# Fitting a minibinder to a Terriglobus acetyltransferase

How can a small helical protein cover exposed aromatic rings while also satisfying the charged and polar groups between them? That is the problem at this site on a GNAT family acetyltransferase from Terriglobus, where tryptophans and a tyrosine lie among arginines, carboxylates and amides.

Target sequence: MIIRPVEDDDIVPMVKIRAVEWGDEAYWLNRITAYRDGRVSPQFGLPERALFVAVEDDSIVGFVAGNKTTRHNCQGELEWLNVAANKRGRGIADQLIARMGAWFVEQGAGRICVNAAVDNVAARRVYSRCGAEPMNDHWMIWADARRIAPPPSM

Starting binder, 87 residues: RSFREVFKGDFIKFAKKLEKAIEEAKSPEDLLKSFYEVIDSTNSDLVDFIYMQYGEELEALKTAGLEEQKKILRDILKGLRKYFLGQ

In silico complex, binder last:
């Protein structure tokens, strides 16, 4: 498995993974393409952004997206994190988060936020084990992007 | 499931909070502050959807008087109710 920056041919596979949980493919195709192209930003989002894909046997098995921001006195925001349902439980999400963390460090972004409501238990568990802490009922935060790390290998 | 089905519940909560903010606001500054509080407590993918549809109208809130702010937000809610609830 490798993690690398997104390429044009990755967009449709990414959309298929996202849409399983979060809605229809037509919506997410438009939204993710517009985000990558810089035509649309999340609220308070700055132009600098990155998307990384996890690739296994020439197939996209997950992705992560994030951008610089001014939200919540943070300098970075993790926007989307998805892993294919049949590939979960293998540490792919943790590796994608670590890669995004390295990008935030490269960008000089110290404090990173992510939107995850308290009732989204699965997302909060993933972010928490990678070092994020609750900020409020809707947001989690890494106080220092240099400390974004997966748990030790088992 | 479609996008509107996934986010319908989040929209209902958003709409309820925003209607309360509109009713209780006493000044343009008050409503703008309350609006940002509602945004902050709403799923960010839903917020981004709303801004993609109504971004120019929402920017107008920053310089509008209170009655104009209320009209803008009510018109936006009307469009969103049509999208999420079929009303």
């Amino acid at each position: 498995m490798i993690i690398r920056p997104v390429e044009d041919d990755d967009i449709v596979p990414m959309v298929k993974i996202r849409a399983v949980e979060w809605g229809d493919e037509a919506y997410w195709l438009n939204r993710i393409t517009a985000y990558r192209d810089g035509r649309v930003s999340p609220q308070f989002g700055l132009p600098e952004r990155a998307l990384f894909v996890a690739v296994e046997d020439d197939s996209i098995v997950g992705f992560v997206a994030g951008n610089k921001t001014t939200r919540h006195n943070c300098q970075g925001e993790l926007e989307w994190l998805n892993v294919a349902a049949n590939k979960r439980g293998r540490g792919i999400a943790d590796q994608l988060i670590a890669r995004m963390g390295a990008w935030f460090v490269e960008q000089g972004a110290g404090r990173i936020c992510v939107n995850a409501a308290v009732d989204n238990v699965a997302a909060r568990r993933v972010y928490s084990r990678c070092g994020a802490e609750p900020m409020n009922d809707h947001w989690m935060i890494w106080a220092d992007a240099r400390r974004i790390a997966p748990p030790p290998s088992m | 499931r479609s996008f509107r089905e996934v986010f319908k519940g989040d929209f209902i909560k958003f709409a309820k909070k925003l209607e309360k903010a509109i009713e209780e606001a006493k000044s343009p500054e008050d409503l703008l502050k309350s609006f940002y509080e509602v945004i902050d407590s709403t799923n960010s993918d839903l917020v981004d959807f709303i801004y993609m549809q109504y971004g120019e109208e929402l920017e107008a809130l920053k310089t509008a008087g209170l009655e104009e702010q209320k009209k803008i937000l009510r018109d936006i809610l009307k469009g969103l109710r049509k999208y999420f609830l079929g009303q």

All structures here are predictions, and every change in binding is computed from them, not measured. Each variant carries one mutation in the binder and is compared with the reference, the best design so far.

## Helix 1 and the target's Trp22

Q: The binder's Phe7, in helix 1, packs against the target's Trp22. Is Phe7Asn a predicted gain, a loss, or neutral for binding?

A: A large predicted loss. The variant has no reliable docked arrangement, so its contacts cannot be read. A small polar amide is probably a poor substitute for a ring against tryptophan.

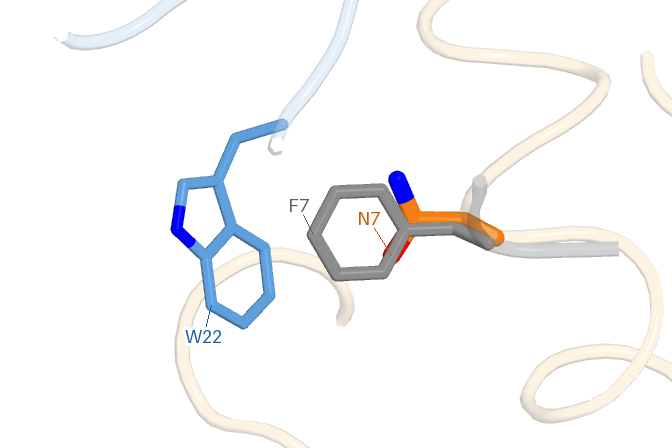
Phe7Asn beside the target's Trp22, with the old side chain gray, the new one orange and target residues blue. Throughout, dashed lines are the polar contacts of just the one model drawn; the text goes by what most predictions agree on, which may be fewer bonds.

Q: Does Phe7Trp, at that same contact with Trp22, cost us any predicted binding?

A: Yes, binding is lost in the model. The new ring still lies against Trp22, so the contacts do not explain the drop, though the bulkier indole may fit less well.

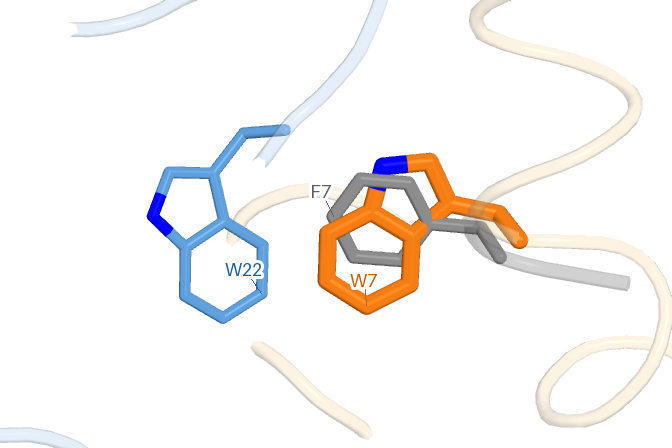
Phe7Trp with the target's Trp22.

## The central polar patch and its aromatic edge

Q: The binder's Ile39, in helix 2, only grazes the target's Gln43. After Ile39Val, is the binder expected to attach better?

A: No, about as before. Valine also just brushes Gln43, so trimming one carbon seems to matter little. The starting design remains the reference.

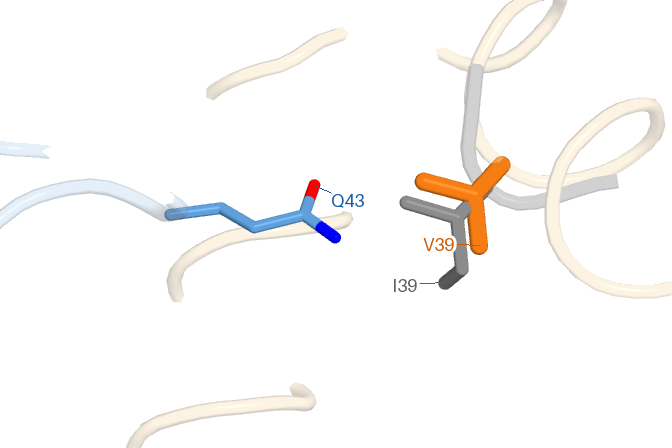
Ile39Val with the target's Gln43.

Q: In helix 3, the binder's Phe49 rests on the target's Tyr27. How should we label Phe49Trp: predicted gain, loss, or neutral?

A: A predicted gain, and this variant becomes the reference. Trp49 still rests on Tyr27. Elsewhere, the binder's Arg1 gains hydrogen bonds to the backbone of the target's Glu21 and Asp24, and the binder's Ser44 adds one to the target's Asn115, while the binder's Phe3 leaves the target's Trp28. The benefit may come partly from this resettling of the interface.

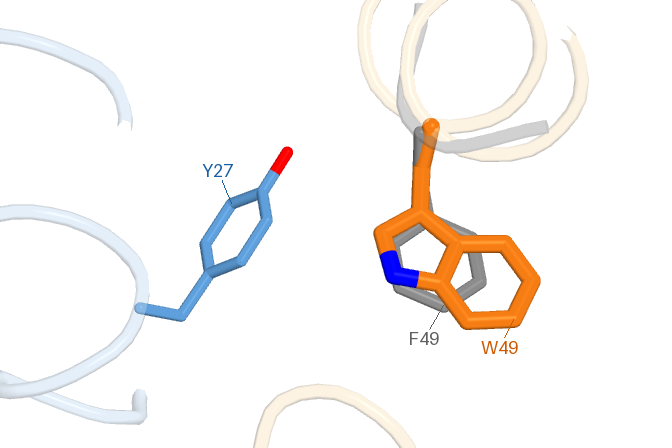
Phe49Trp with the target's Tyr27.

Q: The binder's Asp45, in helix 3, forms a salt bridge with the target's Arg18, hydrogen-bonds to its Trp80 and packs on its Trp28, but sits near its negative Glu79. Does Asp45Gly cost any modelled binding?

A: Yes, predicted binding falls. Glycine gives up all those contacts and only skims the target's Tyr27. The carboxylate's partners apparently outweigh any repulsion from Glu79, and glycine may also loosen the helix.

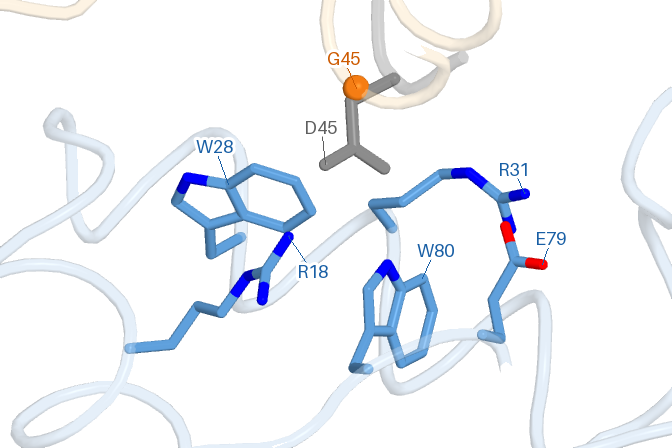
Asp45Gly among the target's Arg18, Trp28, Glu79 and Trp80.

Q: The binder's Ser44, in helix 3, hydrogen-bonds to the target's Asn115 through both backbone and side chain, and packs against Asn115 and Trp139. Would you expect better attachment after Ser44Glu?

A: No, it is predicted to attach less well. Glutamate gains a salt bridge to the target's Arg71, but drops the side-chain bond to Asn115 and approaches the target's Glu77. The lost bond and the like charge probably cancel more than the bridge provides.

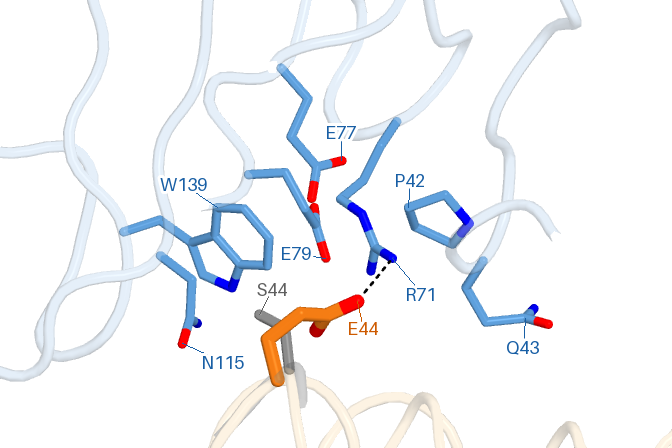
Ser44Glu with the target's Arg71, Glu77, Asn115 and Trp139.

Q: The binder's Asp48, in helix 3, pairs with the target's Arg31, touches its Pro42 and bonds to its Gln43 backbone, with Glu79 nearby. Is Asp48Arg a predicted gain, a loss, or neutral?

A: A predicted loss. Arginine lies against the target's Arg31 and Val40 and bonds to the backbone of the target's Ser41, but the salt bridge is gone, as is the bond from the binder's Tyr51 to Gln43. Facing Arg31 with another positive charge is the likely trouble.

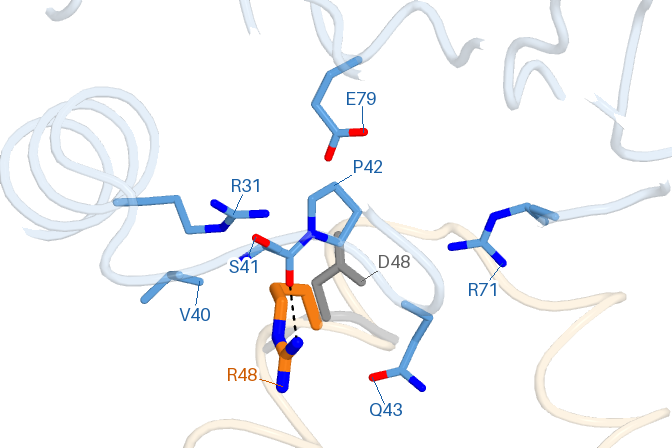
Asp48Arg with the target's Arg31, Val40, Ser41 and Gln43.

Q: Back at the binder's Ile39, which scarcely reaches the target's Gln43, does Ile39Tyr cost any predicted binding?

A: Yes, the model shows a loss. Tyrosine hydrogen-bonds to the target's Gln43 and Arg71, yet the binder's Asp48 loses its bridge to Arg31 and its Tyr51 loses its bond to Gln43. The big ring seems to make its contacts at its neighbours' expense.

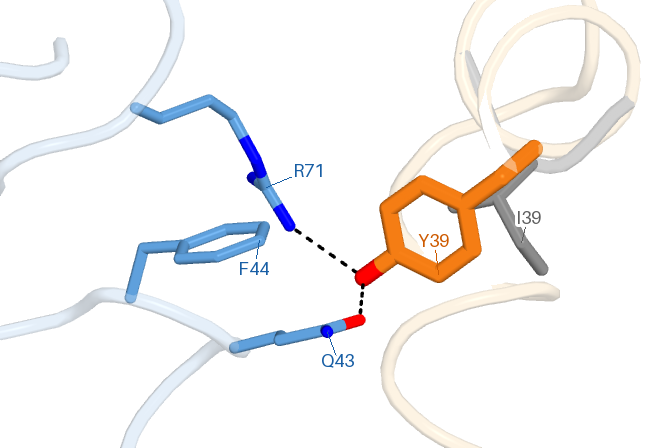
Ile39Tyr with the target's Gln43, Phe44 and Arg71.

## The tryptophans facing helix 1

Q: In the current reference, the binder's Phe7 touches both Trp22 and Trp28 of the target. Is the binder predicted to attach better after Phe7Leu?

A: No, far less well. Leucine keeps Trp22 but loses Trp28, which the binder's Phe3 picks up, and the binder's Arg1 loses its bond to the target's Glu21. Taken with asparagine and tryptophan, this suggests that the position needs a flat ring of phenylalanine's size.

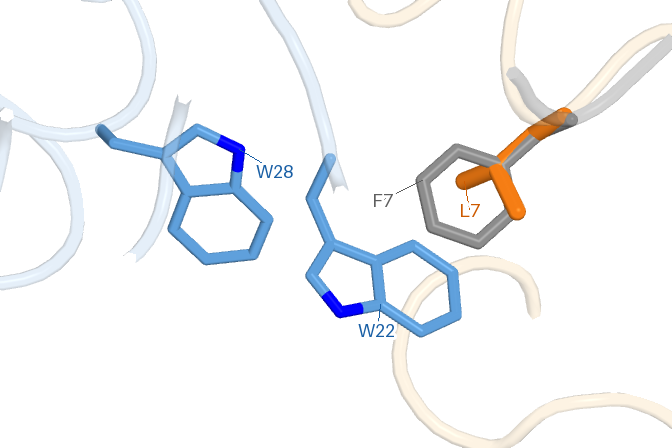
Phe7Leu with the target's Trp22 and Trp28.

## The target's loops and the helix bearing Arg31

Q: The binder's Ile39 still makes only glancing contact with the target's Gln43. Which label does the model give Ile39Ser: gain, loss, or neutral?

A: A predicted gain, so Ser39 joins Trp49 in the reference. Serine hydrogen-bonds to Gln43, and the binder's Tyr36 now packs on the target's Phe44. Valine offers no such bond and tyrosine offers one with much bulk, so being both small and polar seems to be what counts.

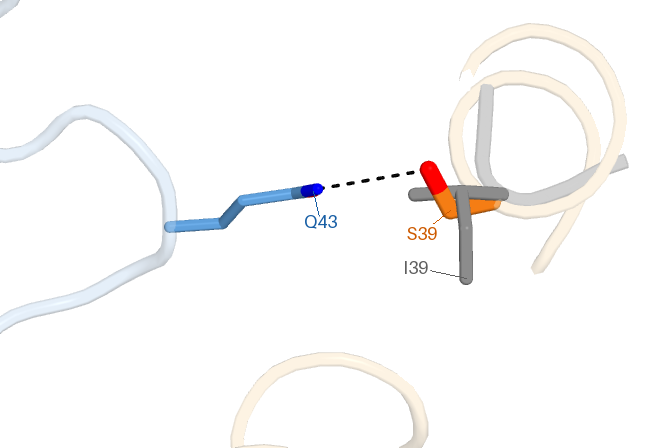
Ile39Ser with the target's Gln43.

Q: The binder's Asp40, in helix 2, hydrogen-bonds to the target's His72 and Trp139, with a further backbone bond to Trp139. Does Asp40Tyr cost any computed binding?

A: Yes, the predicted loss is large. Tyrosine packs against the target's Phe44 and His72 and keeps the backbone bond, but both side-chain bonds vanish. Ring packing apparently cannot replace a well-placed carboxylate.

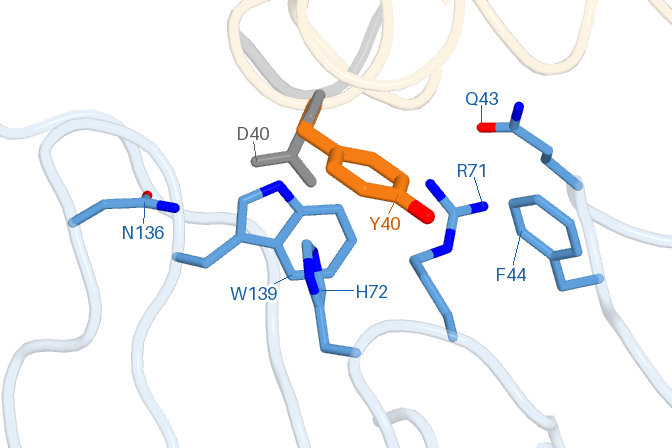
Asp40Tyr with the target's Phe44, His72 and Trp139.

Q: The binder's Met52, in helix 3, lies against the target's Arg31 and Val40. Can you say whether Met52Phe is predicted to improve attachment?

A: Yes, it attaches better in the model, and Phe52 enters the reference. The ring keeps both contacts and adds the target's Tyr27, Asn30 and Ala34, while helix 1 trades contacts with the target's Asp24 for one with Trp28. A broad, rigid side chain probably fills this surface more completely than methionine does.

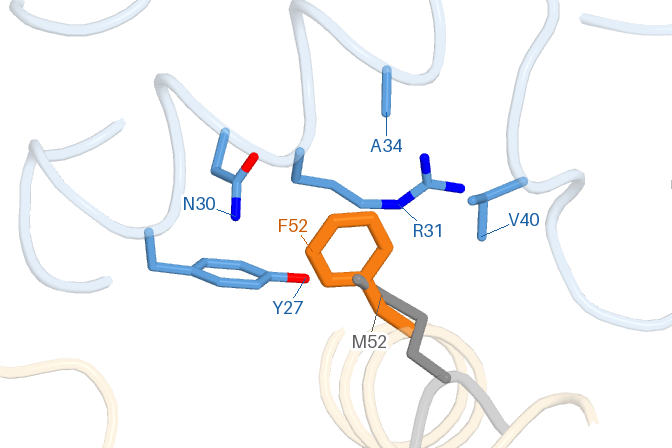
Met52Phe with the target's Tyr27, Asn30, Arg31, Ala34 and Val40.

Q: The binder's Thr42, in the loop between helices 2 and 3, just brushes the target's Asn115. Is Thr42Gln a predicted gain, a loss, or neutral?

A: A predicted loss. Gln42 makes a backbone bond to Asn115, and the binder's Asp40 gains a bridge to the target's Arg71 but loses its side-chain bond to Trp139. The binder's Ser41 also stops packing on the target's His138. Threonine may help hold the turn that positions these neighbours.

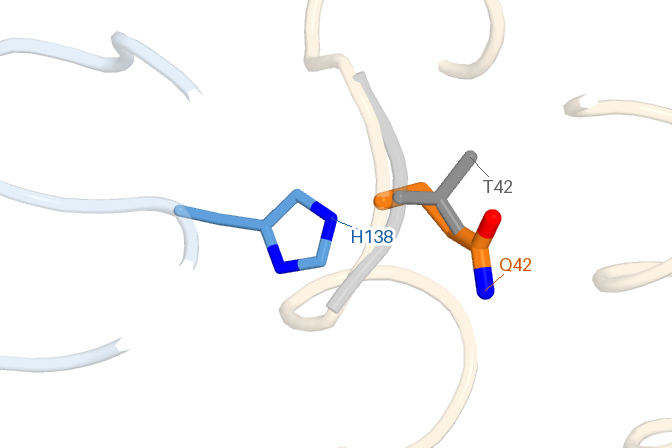
Thr42Gln with the target's His138.

Q: The binder's Tyr51, in helix 3, both packs on and hydrogen-bonds to the target's Gln43. Does Tyr51Gln cost us predicted binding?

A: Yes, a great deal in the model. Glutamine keeps both kinds of contact, so these do not explain the drop. The binder's Phe3, Val47 and Phe52 each lose some packing, which suggests that the ring helps seat the wider interface.

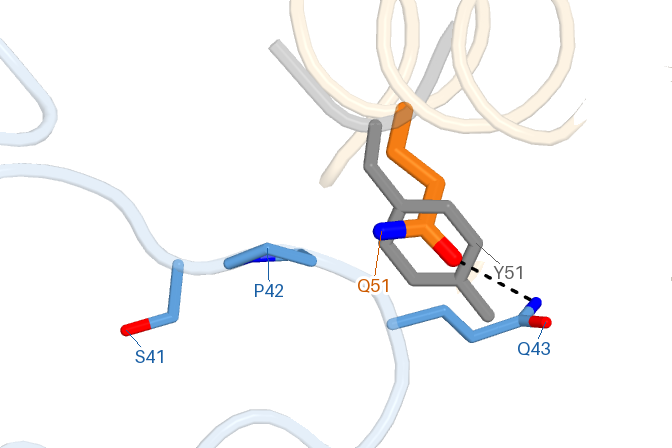
Tyr51Gln with the target's Ser41, Pro42 and Gln43.

Q: The binder's Ser41, in helix 2, touches the target's His138 and bonds to it through the backbone. Is attachment expected to improve after Ser41Gln?

A: No, it is predicted to stay about as before, and the reference keeps serine. Both contacts survive, probably because a backbone bond depends little on the side chain.

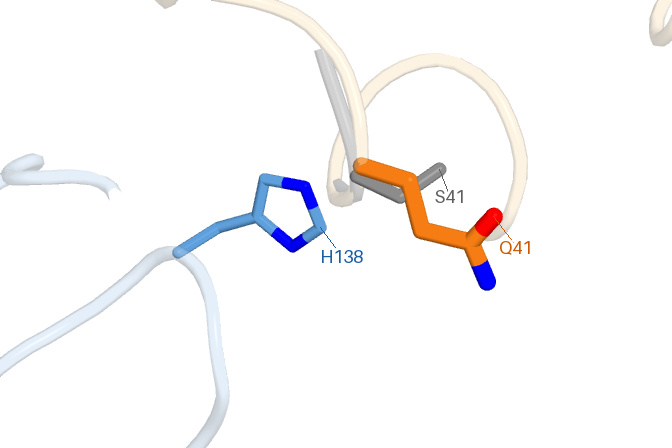
Ser41Gln with the target's His138.

Q: Return to the binder's Asp40 and its bonds to the target's His72 and Trp139. Would you label Asp40Glu a predicted gain, a loss, or neutral?

A: A predicted loss. Glutamate keeps His72 and reaches the target's Arg71, but loses the side-chain bond to Trp139, and the binder's Asp48 parts from the target's Arg31. As with tyrosine, aspartate's short reach seems to be what is missed.

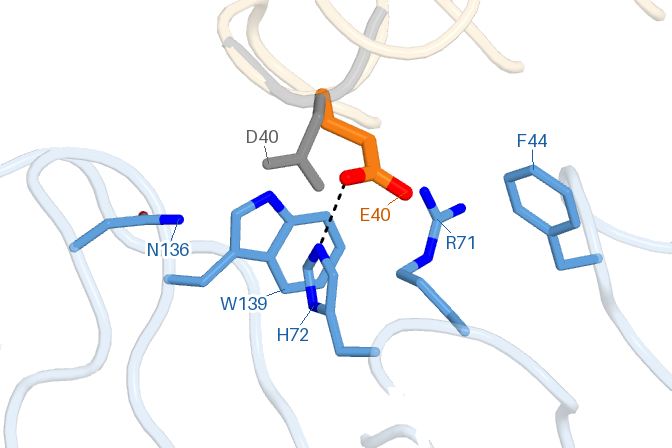
Asp40Glu with the target's Arg71, His72 and Trp139.

## Rings against the target's Tyr27 and Phe44

Q: The binder's Trp49 packs on the target's Tyr27. Does Trp49His cost any modelled binding?

A: No cost; predicted binding holds, and Trp49 stays in the reference. Histidine packs on Tyr27 and hydrogen-bonds to it, perhaps offsetting some packing lost by the binder's Phe52. The bridge to the target's Arg31 passes from the binder's Asp48 to its Asp45. Ring size alone does not appear to decide this position.

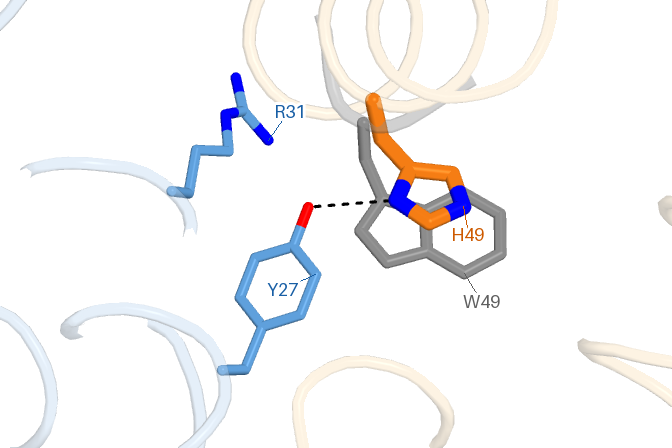
Trp49His with the target's Tyr27 and Arg31.

Q: The binder's Tyr36, in helix 2, rests on the target's Phe44. After Tyr36Glu, should we expect the binder to attach better?

A: No, it is predicted to attach far less well. Glutamate hardly reaches Phe44, the binder's Ser39 loses its bond to the target's Gln43, and its Phe52 leaves the target's Ala34. A carboxylate is presumably poor cover for a nonpolar ring.

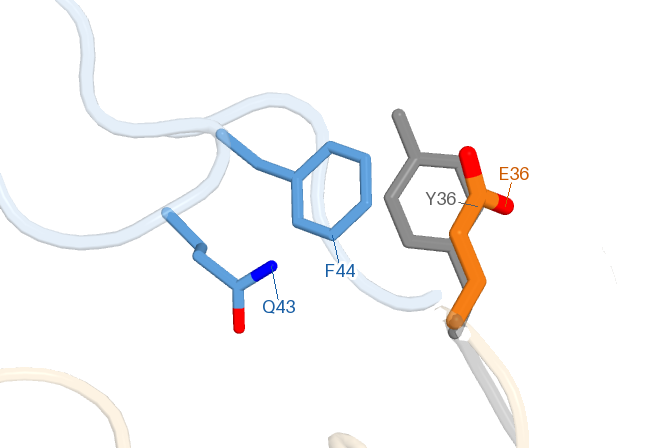
Tyr36Glu with the target's Gln43 and Phe44.

## What this target wants from a binder

The best design carries Ile39Ser, Phe49Trp and Met52Phe. It is predicted to bind far better than the start, and its interface is modelled with confidence.

Its sequence: RSFREVFKGDFIKFAKKLEKAIEEAKSPEDLLKSFYEVSDSTNSDLVDWIYFQYGEELEALKTAGLEEQKKILRDILKGLRKYFLGQ

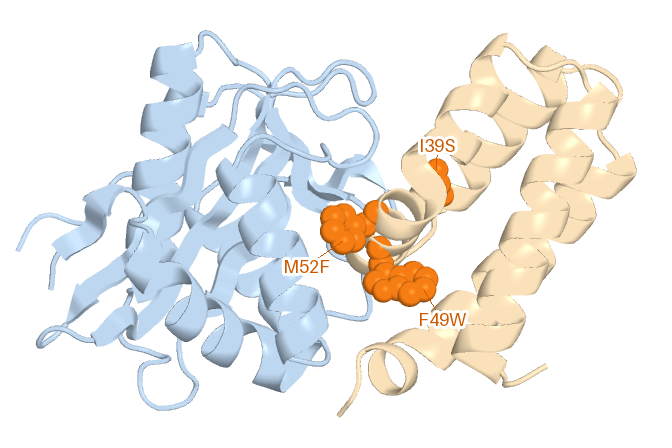
The whole complex, with the target pale blue, the binder pale orange and the side chains that differ from the start as orange spheres.

The predictions favor rings at several binder positions: Phe7 against the target's Trp22, Tyr36 against Phe44, Tyr51 against Gln43, and Phe52 across the surface around Arg31. At binder position 49, tryptophan or histidine suits the target's Tyr27.

Between the rings, they favor short polar side chains. The binder's Ser39 and Ser44 bond to the target's Gln43 and Asn115, its Asp40 to His72 and Trp139, and its Asp45 and Asp48 pair with Arg18 and Arg31. The binder's loop does better with Thr42 than with glutamine, while its position 41 accepts serine or glutamine.

The predictions argue against replacing the binder's rings at 7, 36 or 51, enlarging its side chains at 39, 40 or 44, removing its carboxylate at 45, or facing the target's Arg31 with a positive charge. Every variant that gains a bond to the target's Arg71 fares worse, so a new contact is best judged together with the ones it displaces.